A binder for this site had to cover greasy side chains on a strand and a helix while also satisfying exposed backbone groups and nearby charges. The target was a bacterial protein containing a thiamine pyrophosphate (TPP) binding domain, and the binder was an 81-residue miniprotein.

Target sequence: MFTYQGDGDLACIGTAETLHALNRGENITIIFINNAIYGMTGGQMAPTTLIGQKTATCPYGRDPKLHGFPLNISDLAARLEGTCYVTRQSVETVASIRKAKAAIKKAFQASMDKKGSSLIEIVSTCNSGWKLSPVDANKWMEENMFKKYVPGDLKNTIDE

Starting binder: GDEDEYANMSFEEFLELVKKPHDITFENPKAALVIALAAAEVMEEYKDRDIDPDSVLVVVIPDGDKIRRFVFNAKGVRVIS

A model of the two together, with the target as the first chain:
């Protein structure tokens, strides 16, 4: 049984009801934004905050011994038998925006066609929480977040 | 609360909220816009169908220290907190 931890990224995904809905194959699409922090004003550590990533509430960076390891929520969702589409997207380029829009449409169409549940993770920058320019934030995301949260489809049974 | 102000809106109203937010700050307004456009396109595609009201799109968007959930279905957009 999956227990809820924290109230940020896991409020939609980490609740037992949400995980059961995904695994039952309910006709829903869930989208969550992964910017590796929690709270726009504070830059708080989130379940997805990377090892060594510094936040306002964790100035020396995530330490697995103190805070646990980063949670890869989409990998877990892809292992649920009830999900038909699990994908990781981003919106930092024209090409990535096109892919994200197509993925969201595909997931929502699958829900409307009663094909099962879908989860879309959007890997995102957070300028306010990261204290970086837009250009530097995109570079950091590509060099760090994309290594842990790799863009692409994790599960797709819609096209089969 | 703030959720009640946005509890029932059309897709057009949600798109305007993304473009010109008042009480909701979108961490990634580009992502919110892409989601809104994708949802509007699919809902137009399915407008003449007998749509299961339980077939929904749920979007989780951070709003300051809060989390907002937007539920999209055949009739529009609801905010659930």
């Amino acid at each position: 049984m999956f227990t809820y931890q924290g109230d940020g990224d896991l409020a939609c995904i980490g609740t037992a009801e949400t995980l059961h809905a995904l695994n039952r194959g309910e006709n829903i699409t869930i989208i969550f934004i992964n910017n590796a922090i929690y709270g726009m004003t504070g830059g708080q550590m989130a379940p997805t905050t990377l090892i060594g990533q510094k936040t306002a509430t964790c100035p020396y960076g995530r330490d697995p011994k103190l805070h646990g390891f980063p949670l890869n929520i989409s990998d877990l969702a892809a292992r649920l038998e009830g999900t038909c589409y699990v994908t990781r997207q981003s919106v930092e380029t024209v090409a990535s925006i096109r892919k994200a829009k197509a993925a969201i449409k595909k997931a929502f169409q699958a829900s409307m066609d009663k094909k099962g549940s879908s989860l879309i993770e959007i890997v995102s920058t957070c300028n306010s929480g990261w204290k970086l320019s837009p250009v530097d934030a995109n570079k950091w995301m590509e060099e760090n977040m994309f290594k842990k949260y790799v863009p692409g489809d994790l599960k797709n049974t819609i096209d089969e | 609360g703030d959720e009640d102000e946005y509890a029932n809106m059309s897709f057009e109203e949600f798109l305007e909220l993304v473009k010109k937010p008042h009480d909701i700050t979108f961490e990634n307004p580009k992502a919110a816009l892409v989601i809104a456009l994708a949802a509007a396109e699919v809902m137009e595609e399915y407008k003449d169908r007998d749509i299961d009201p339980d077939s929904v799109l749920v979007v989780v968007i951070p709003d300051g220290d809060k989390i907002r959930r937007f539920v999209f279905n055949a009739k529009g957009v609801r905010v659930i907190s």

All structures and binding effects here were computational predictions, with no experimental measurements behind them.

At the start, the binder's second helix lay against the target helix running from Ile97 to Asp113, and its first strand paired with the target strand around Ile31. Each mutant was built on the best design so far, the incumbent, and compared with it.

## Mutant 1: D65S

The binder's Asp65, in a loop, only grazed the target's Tyr38, Gly39, Met40 and Gln44. With serine there, computed binding was essentially unchanged, and the incumbent stayed. The pose shifted and position 65 made a backbone hydrogen bond to the target's Tyr38, to no evident benefit.

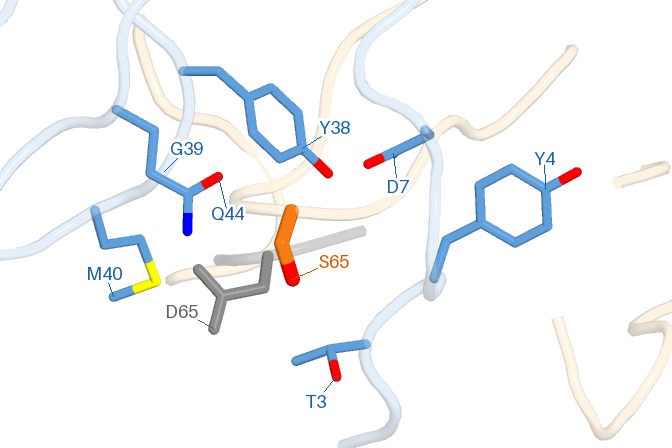
D65S near the target's Tyr38, Gly39 and Met40, with the old side chain gray, the new one orange and target residues blue. Each close-up shows one of several predicted models, with close polar atoms joined by dashes; a bond that most other predictions lack is treated as absent in the text.

## Mutant 2: P62I

Pro62, in the binder's first strand, rested on the target's Ile33. The isoleucine mutant was predicted to bind better and became the incumbent. In a shifted pose, Ile62 packed against the target's Thr18, Ile30 and Phe32 and made backbone hydrogen bonds with Ile31 and Ile33. Proline lacks an amide hydrogen, so the replacement probably extended the strand pairing while adding hydrophobic contact.

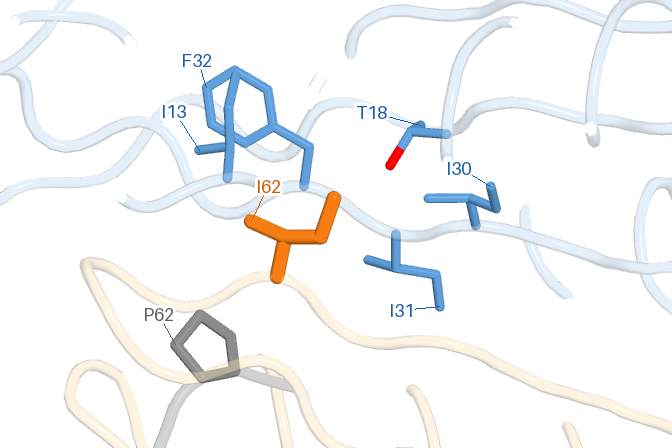
P62I beside the target's Thr18, Ile30, Ile31 and Phe32, with the old binder laid onto the new pose.

## Mutant 3: D65S

In the new incumbent, the binder's Asp65 just brushed the target's Tyr38. Serine left predicted binding about level and was not kept. It made equally little contact, suggesting that this side chain contributed little in either pose.

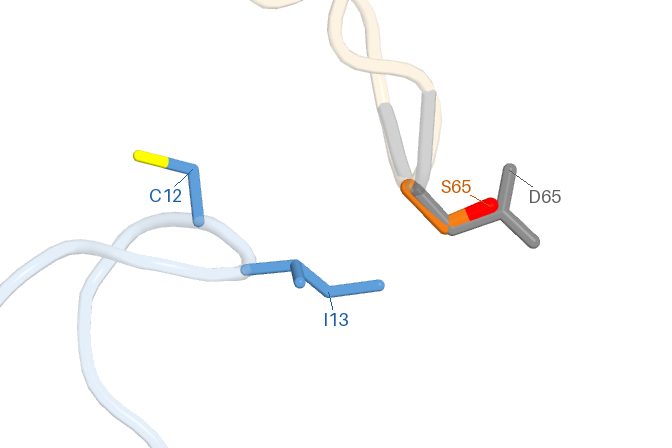
D65S, shown with the target's Cys12 and Ile13.

## Mutant 4: E27V

The binder's Glu27, another loop residue, formed a hydrogen bond with the target's Ser128. Computed binding hardly moved with valine, so the incumbent remained. Val27 gave up that bond and only skimmed the target's Met40. The bond was probably worth little, as is common where water competes.

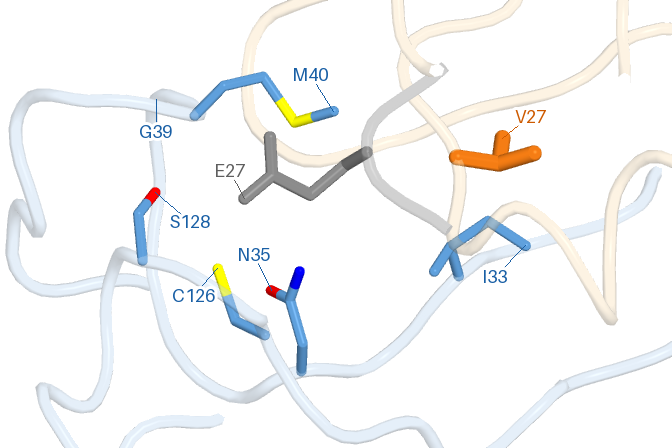
E27V near the target's Met40, Cys126 and Ser128.

## Mutant 5: K30W+L57M+I61Y

The binder's helical Lys30 lay against the target's Val91; on the binder's strand, Leu57 met the target's Phe108, and Ile61 grazed Ile31 and Ile33. This mutant was a far poorer predicted binder and was dropped. Yet each new side chain gained contact with the target: Trp30 with Ile97, Met57 with Ser111 and Met112, and Tyr61 with Ile33. The binder's Ile62 lost the target's Ile30, so added bulk may have disturbed the fit, but no single replacement could be blamed.

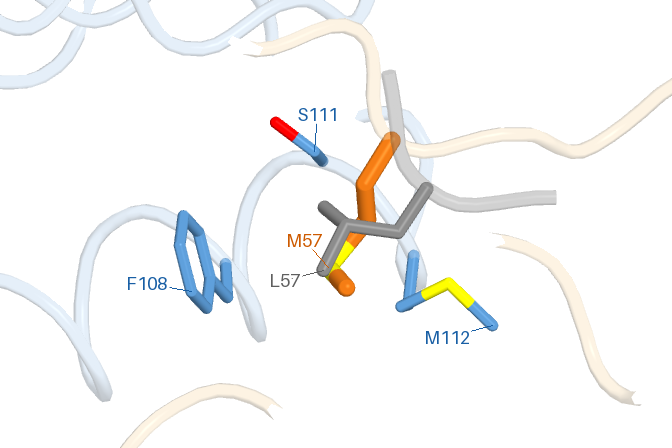
L57M beside the target's Phe108, Ser111 and Met112.

## Mutant 6: E27A+I35W+I61Y

The binder's Glu27 bonded to the target's Ser128, its helical Ile35 sat against the target's Ile31, and its Ile61 lay lightly over the target strand. Computed binding fell steeply, and the mutant was discarded. No reliable pose emerged. Since position 27 had tolerated valine, crowding by the two aromatic rings was the likelier cause, though their effects were not separated.

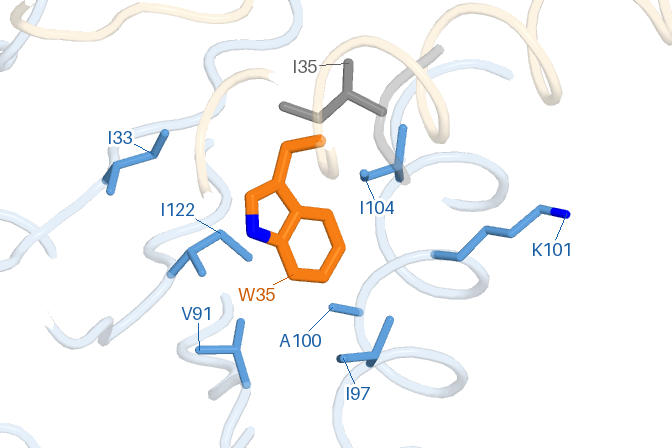
I35W among the target's Ile33, Ile97, Ile104 and Ile122.

## Mutant 7: L57M

This time only the binder's Leu57, which leaned on the target's Phe108, was replaced. Methionine was predicted to bind worse, and leucine stayed. Met57 again reached the target's Ser111 and Met112, while the binder's Met43 lost its contact with Met112. The longer, more flexible chain may have displaced a neighbor that already covered this patch.

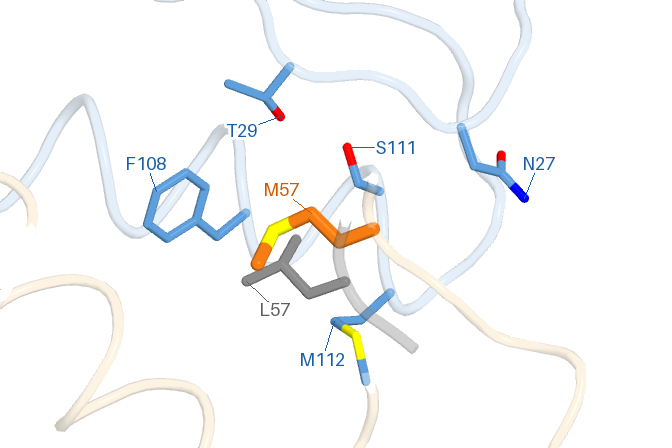
L57M with the target's Thr29, Phe108, Ser111 and Met112.

## Mutant 8: K30F+A31N+E41Q

Along the binder's helix, Lys30 touched the target's Val91, Ala31 sat loosely by Ile33, Val91 and Ile122, and Glu41 formed salt bridges with Lys101 and Lys105. The mutant scored far below the incumbent in predicted binding and was set aside. Phe30 added contact with the target's Ile97, and Asn31 met Ile33 and hydrogen-bonded to Ser124. Gln41 made a hydrogen bond to the target's Lys101 but could form no salt bridge. Lost charge pairing, an amide in greasy surroundings or the ring's bulk could each have contributed.

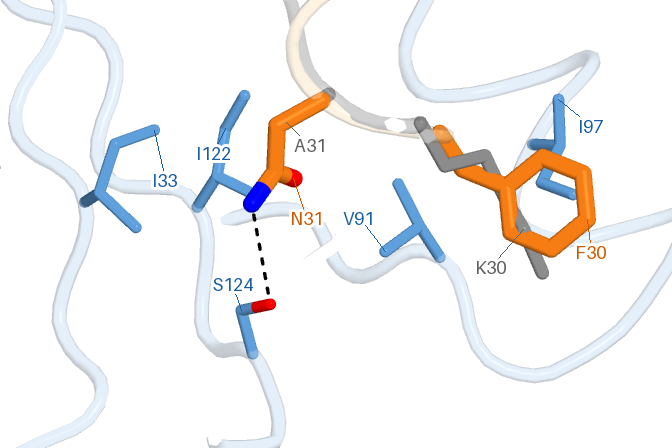
A31N and K30F near the target's Ile33, Val91, Ile97 and Ser124.

## Mutant 9: A39P

Ala39, in the middle of the binder's helix, nestled against the target's Phe108. Proline was predicted to bind much worse and was not retained. The complex could not be modelled with confidence. Proline cannot donate the backbone hydrogen bond that a helix needs here, so it probably distorted the binding surface.

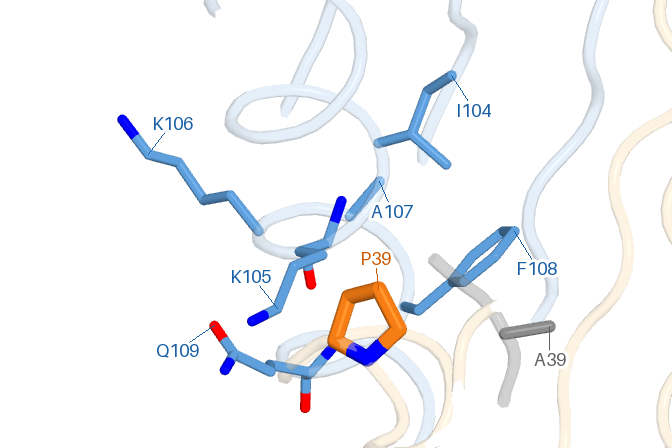
A39P near the target's Ile104, Lys105 and Phe108, laid onto the earlier design's pose.

## Mutant 10: L37D+V58A+I62V

The binder's Leu37 barely reached the target's Lys101, its Val58 packed against the target's Ile28, and its Ile62 covered Thr18, Ile30 and Phe32. Computed binding went down, leaving the incumbent in place. Asp37 made no salt bridge, Ala58 lost the target's Ile28, and of those three packing partners Val62 kept only Phe32. The backbone bonds survived, suggesting that side-chain packing also mattered, although aspartate could have weakened the helix too.

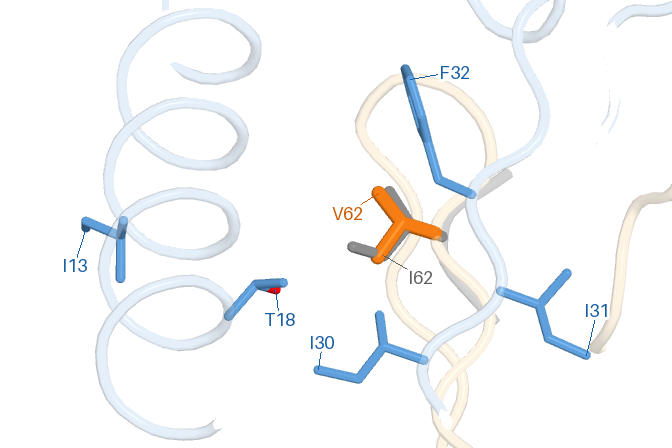
I62V beside the target's Thr18, Ile30 and Phe32.

## Mutant 11: F26G+I61V+G64E

The binder's Phe26 had no consistent target contact, its Ile61 grazed the target's Ile31 and Ile33, and its loop residue Gly64 brushed the target's Tyr38. The mutant scored above the incumbent in predicted binding and took its place, with all three replacements. Gly26 and Val61 changed little at the interface. Glu64, however, hydrogen-bonded to the target's Asn35 and the backbone of Gly39, and packed against Tyr38 and Gly39. Engaging this loop was a plausible source of the gain, but G64E was never tested alone.

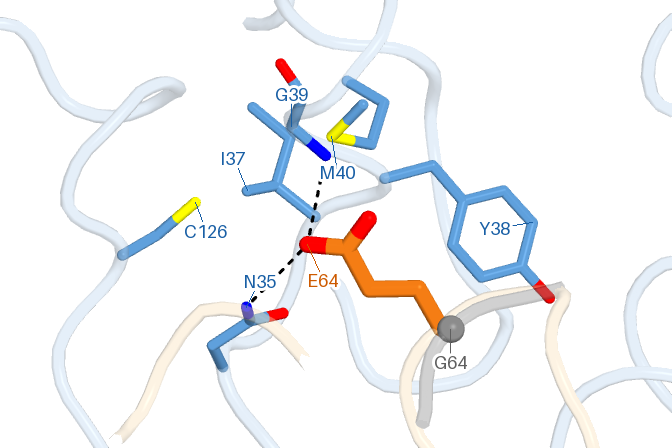
G64E beside the target's Asn35, Tyr38 and Gly39.

## Mutant 12: G1S+K30R+I67T

The binder's Gly1 had no lasting target contact, its Lys30 lay on the target's Val91, and Ile67, in its second strand, touched the target's Gly14. Predicted binding stayed about the same, and nothing was carried forward. Ser1 remained unengaged, Arg30 added hydrogen bonds to the backbone of the target's Val91 and Glu92, and Thr67 lost Gly14. The gain and loss may have cancelled, or both may have been minor.

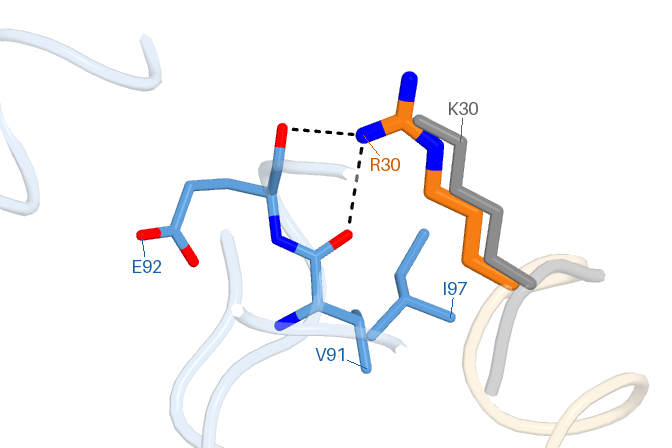
K30R near the target's Val91, Glu92 and Ile97.

## Mutant 13: G1S

Gly1, at the binder's free amino terminus, was now replaced by itself. The mutant scored level with the incumbent in computed binding, and glycine stayed. Serine likewise found no steady partner on the target, as expected so far from the interface.

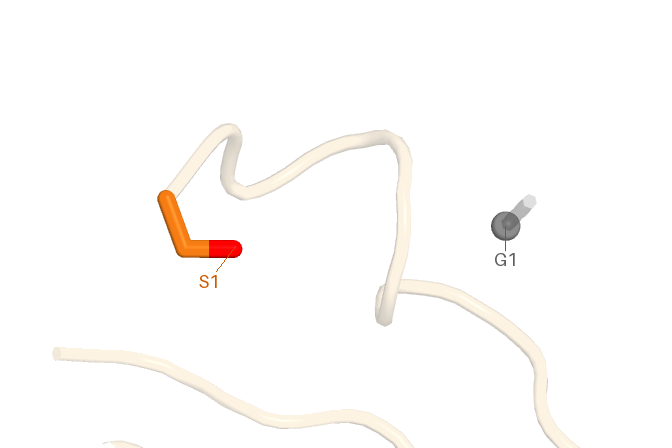
G1S, with the old binder laid onto the new pose and no target residue close enough to draw.

## Mutant 14: V34A

Val34, on the binder's helix, packed against the target's Lys101. Alanine made a poorer predicted binder and was not adopted. It still touched that lysine, and its neighbors gained contacts, although the binder's Val42 lost the target's Gln109. The smaller side chain probably filled the space between the helices less well.

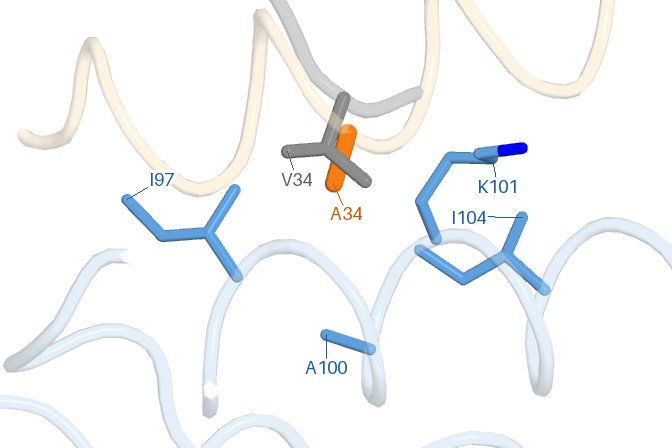
V34A among the target's Ile97, Ala100, Lys101 and Ile104.

## Mutant 15: E41Y+E45K+E64I

The binder's Glu41 paired with the target's Lys101 and Lys105, its Glu45 bonded to Gln109, and its Glu64 held the loop at Asn35 and Gly39. Computed binding dropped sharply, so all three glutamates stayed. No trustworthy pose was found. Removing these polar partners and adding positive charge near the target's lysines could both have hurt, in unknown proportions.

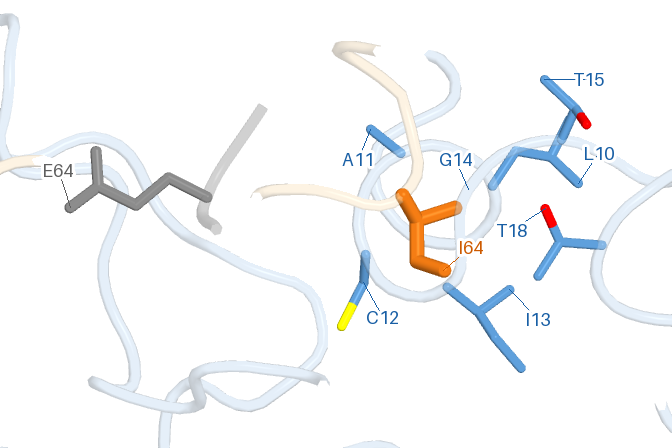
E64I, laid onto the earlier design's pose, with the target's Cys12, Ile13, Gly14 and Thr15.

## Mutant 16: V34Y

The binder's Val34, against the target's Lys101, was now exchanged for tyrosine. This mutant was predicted to bind far worse and was not kept. Its placement on the target was uncertain, probably because the ring could not fit between the helices. Taken with the alanine result, this suggested a space suited to something about valine's size.

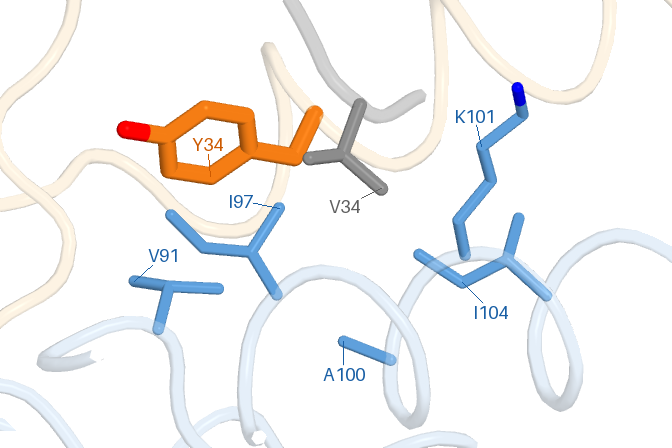
V34Y near the target's Ile97, Lys101 and Ile104, laid onto the earlier design's pose.

## What the target asked of a binder

The best design was mutant 11, carrying F26G+I61V+P62I+G64E. It was predicted to bind far better than the start, with a confidently modelled interface.

Final binder: GDEDEYANMSFEEFLELVKKPHDITGENPKAALVIALAAAEVMEEYKDRDIDPDSVLVVVVIDEDKIRRFVFNAKGVRVIS

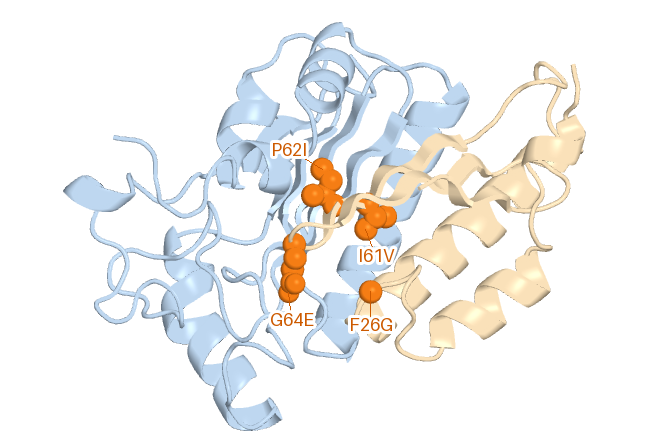
The final complex, with the target pale blue, the binder pale orange and side chains that differ from the start as orange spheres.

The predictions favored a binder strand paired with the target from Thr29 to Ile33, with branched hydrophobic side chains: Leu57 on the target's Phe108, Val58 on Ile28, and Ile62, offering its backbone amide, over Ile30 and Phe32. On the binder's helix they favored compact nonpolar residues, with Val34 against the target's Lys101, Ile35 against Ile31, and Ala39 against Phe108.

Around this core, the favored design placed Glu41 between the target's Lys101 and Lys105, Glu45 by Gln109, and Glu64 at the Asn35 to Gly39 loop, although none was tested singly. Binder positions 1, 27 and 65 tolerated the single replacements tried.

The predictions argued against proline at binder positions 39 and 62, methionine at 57, and either alanine or tyrosine at 34. Combinations that added aromatic bulk, trimmed the strand's packing or removed the interface glutamates also lowered computed binding, sometimes even as they created new contacts.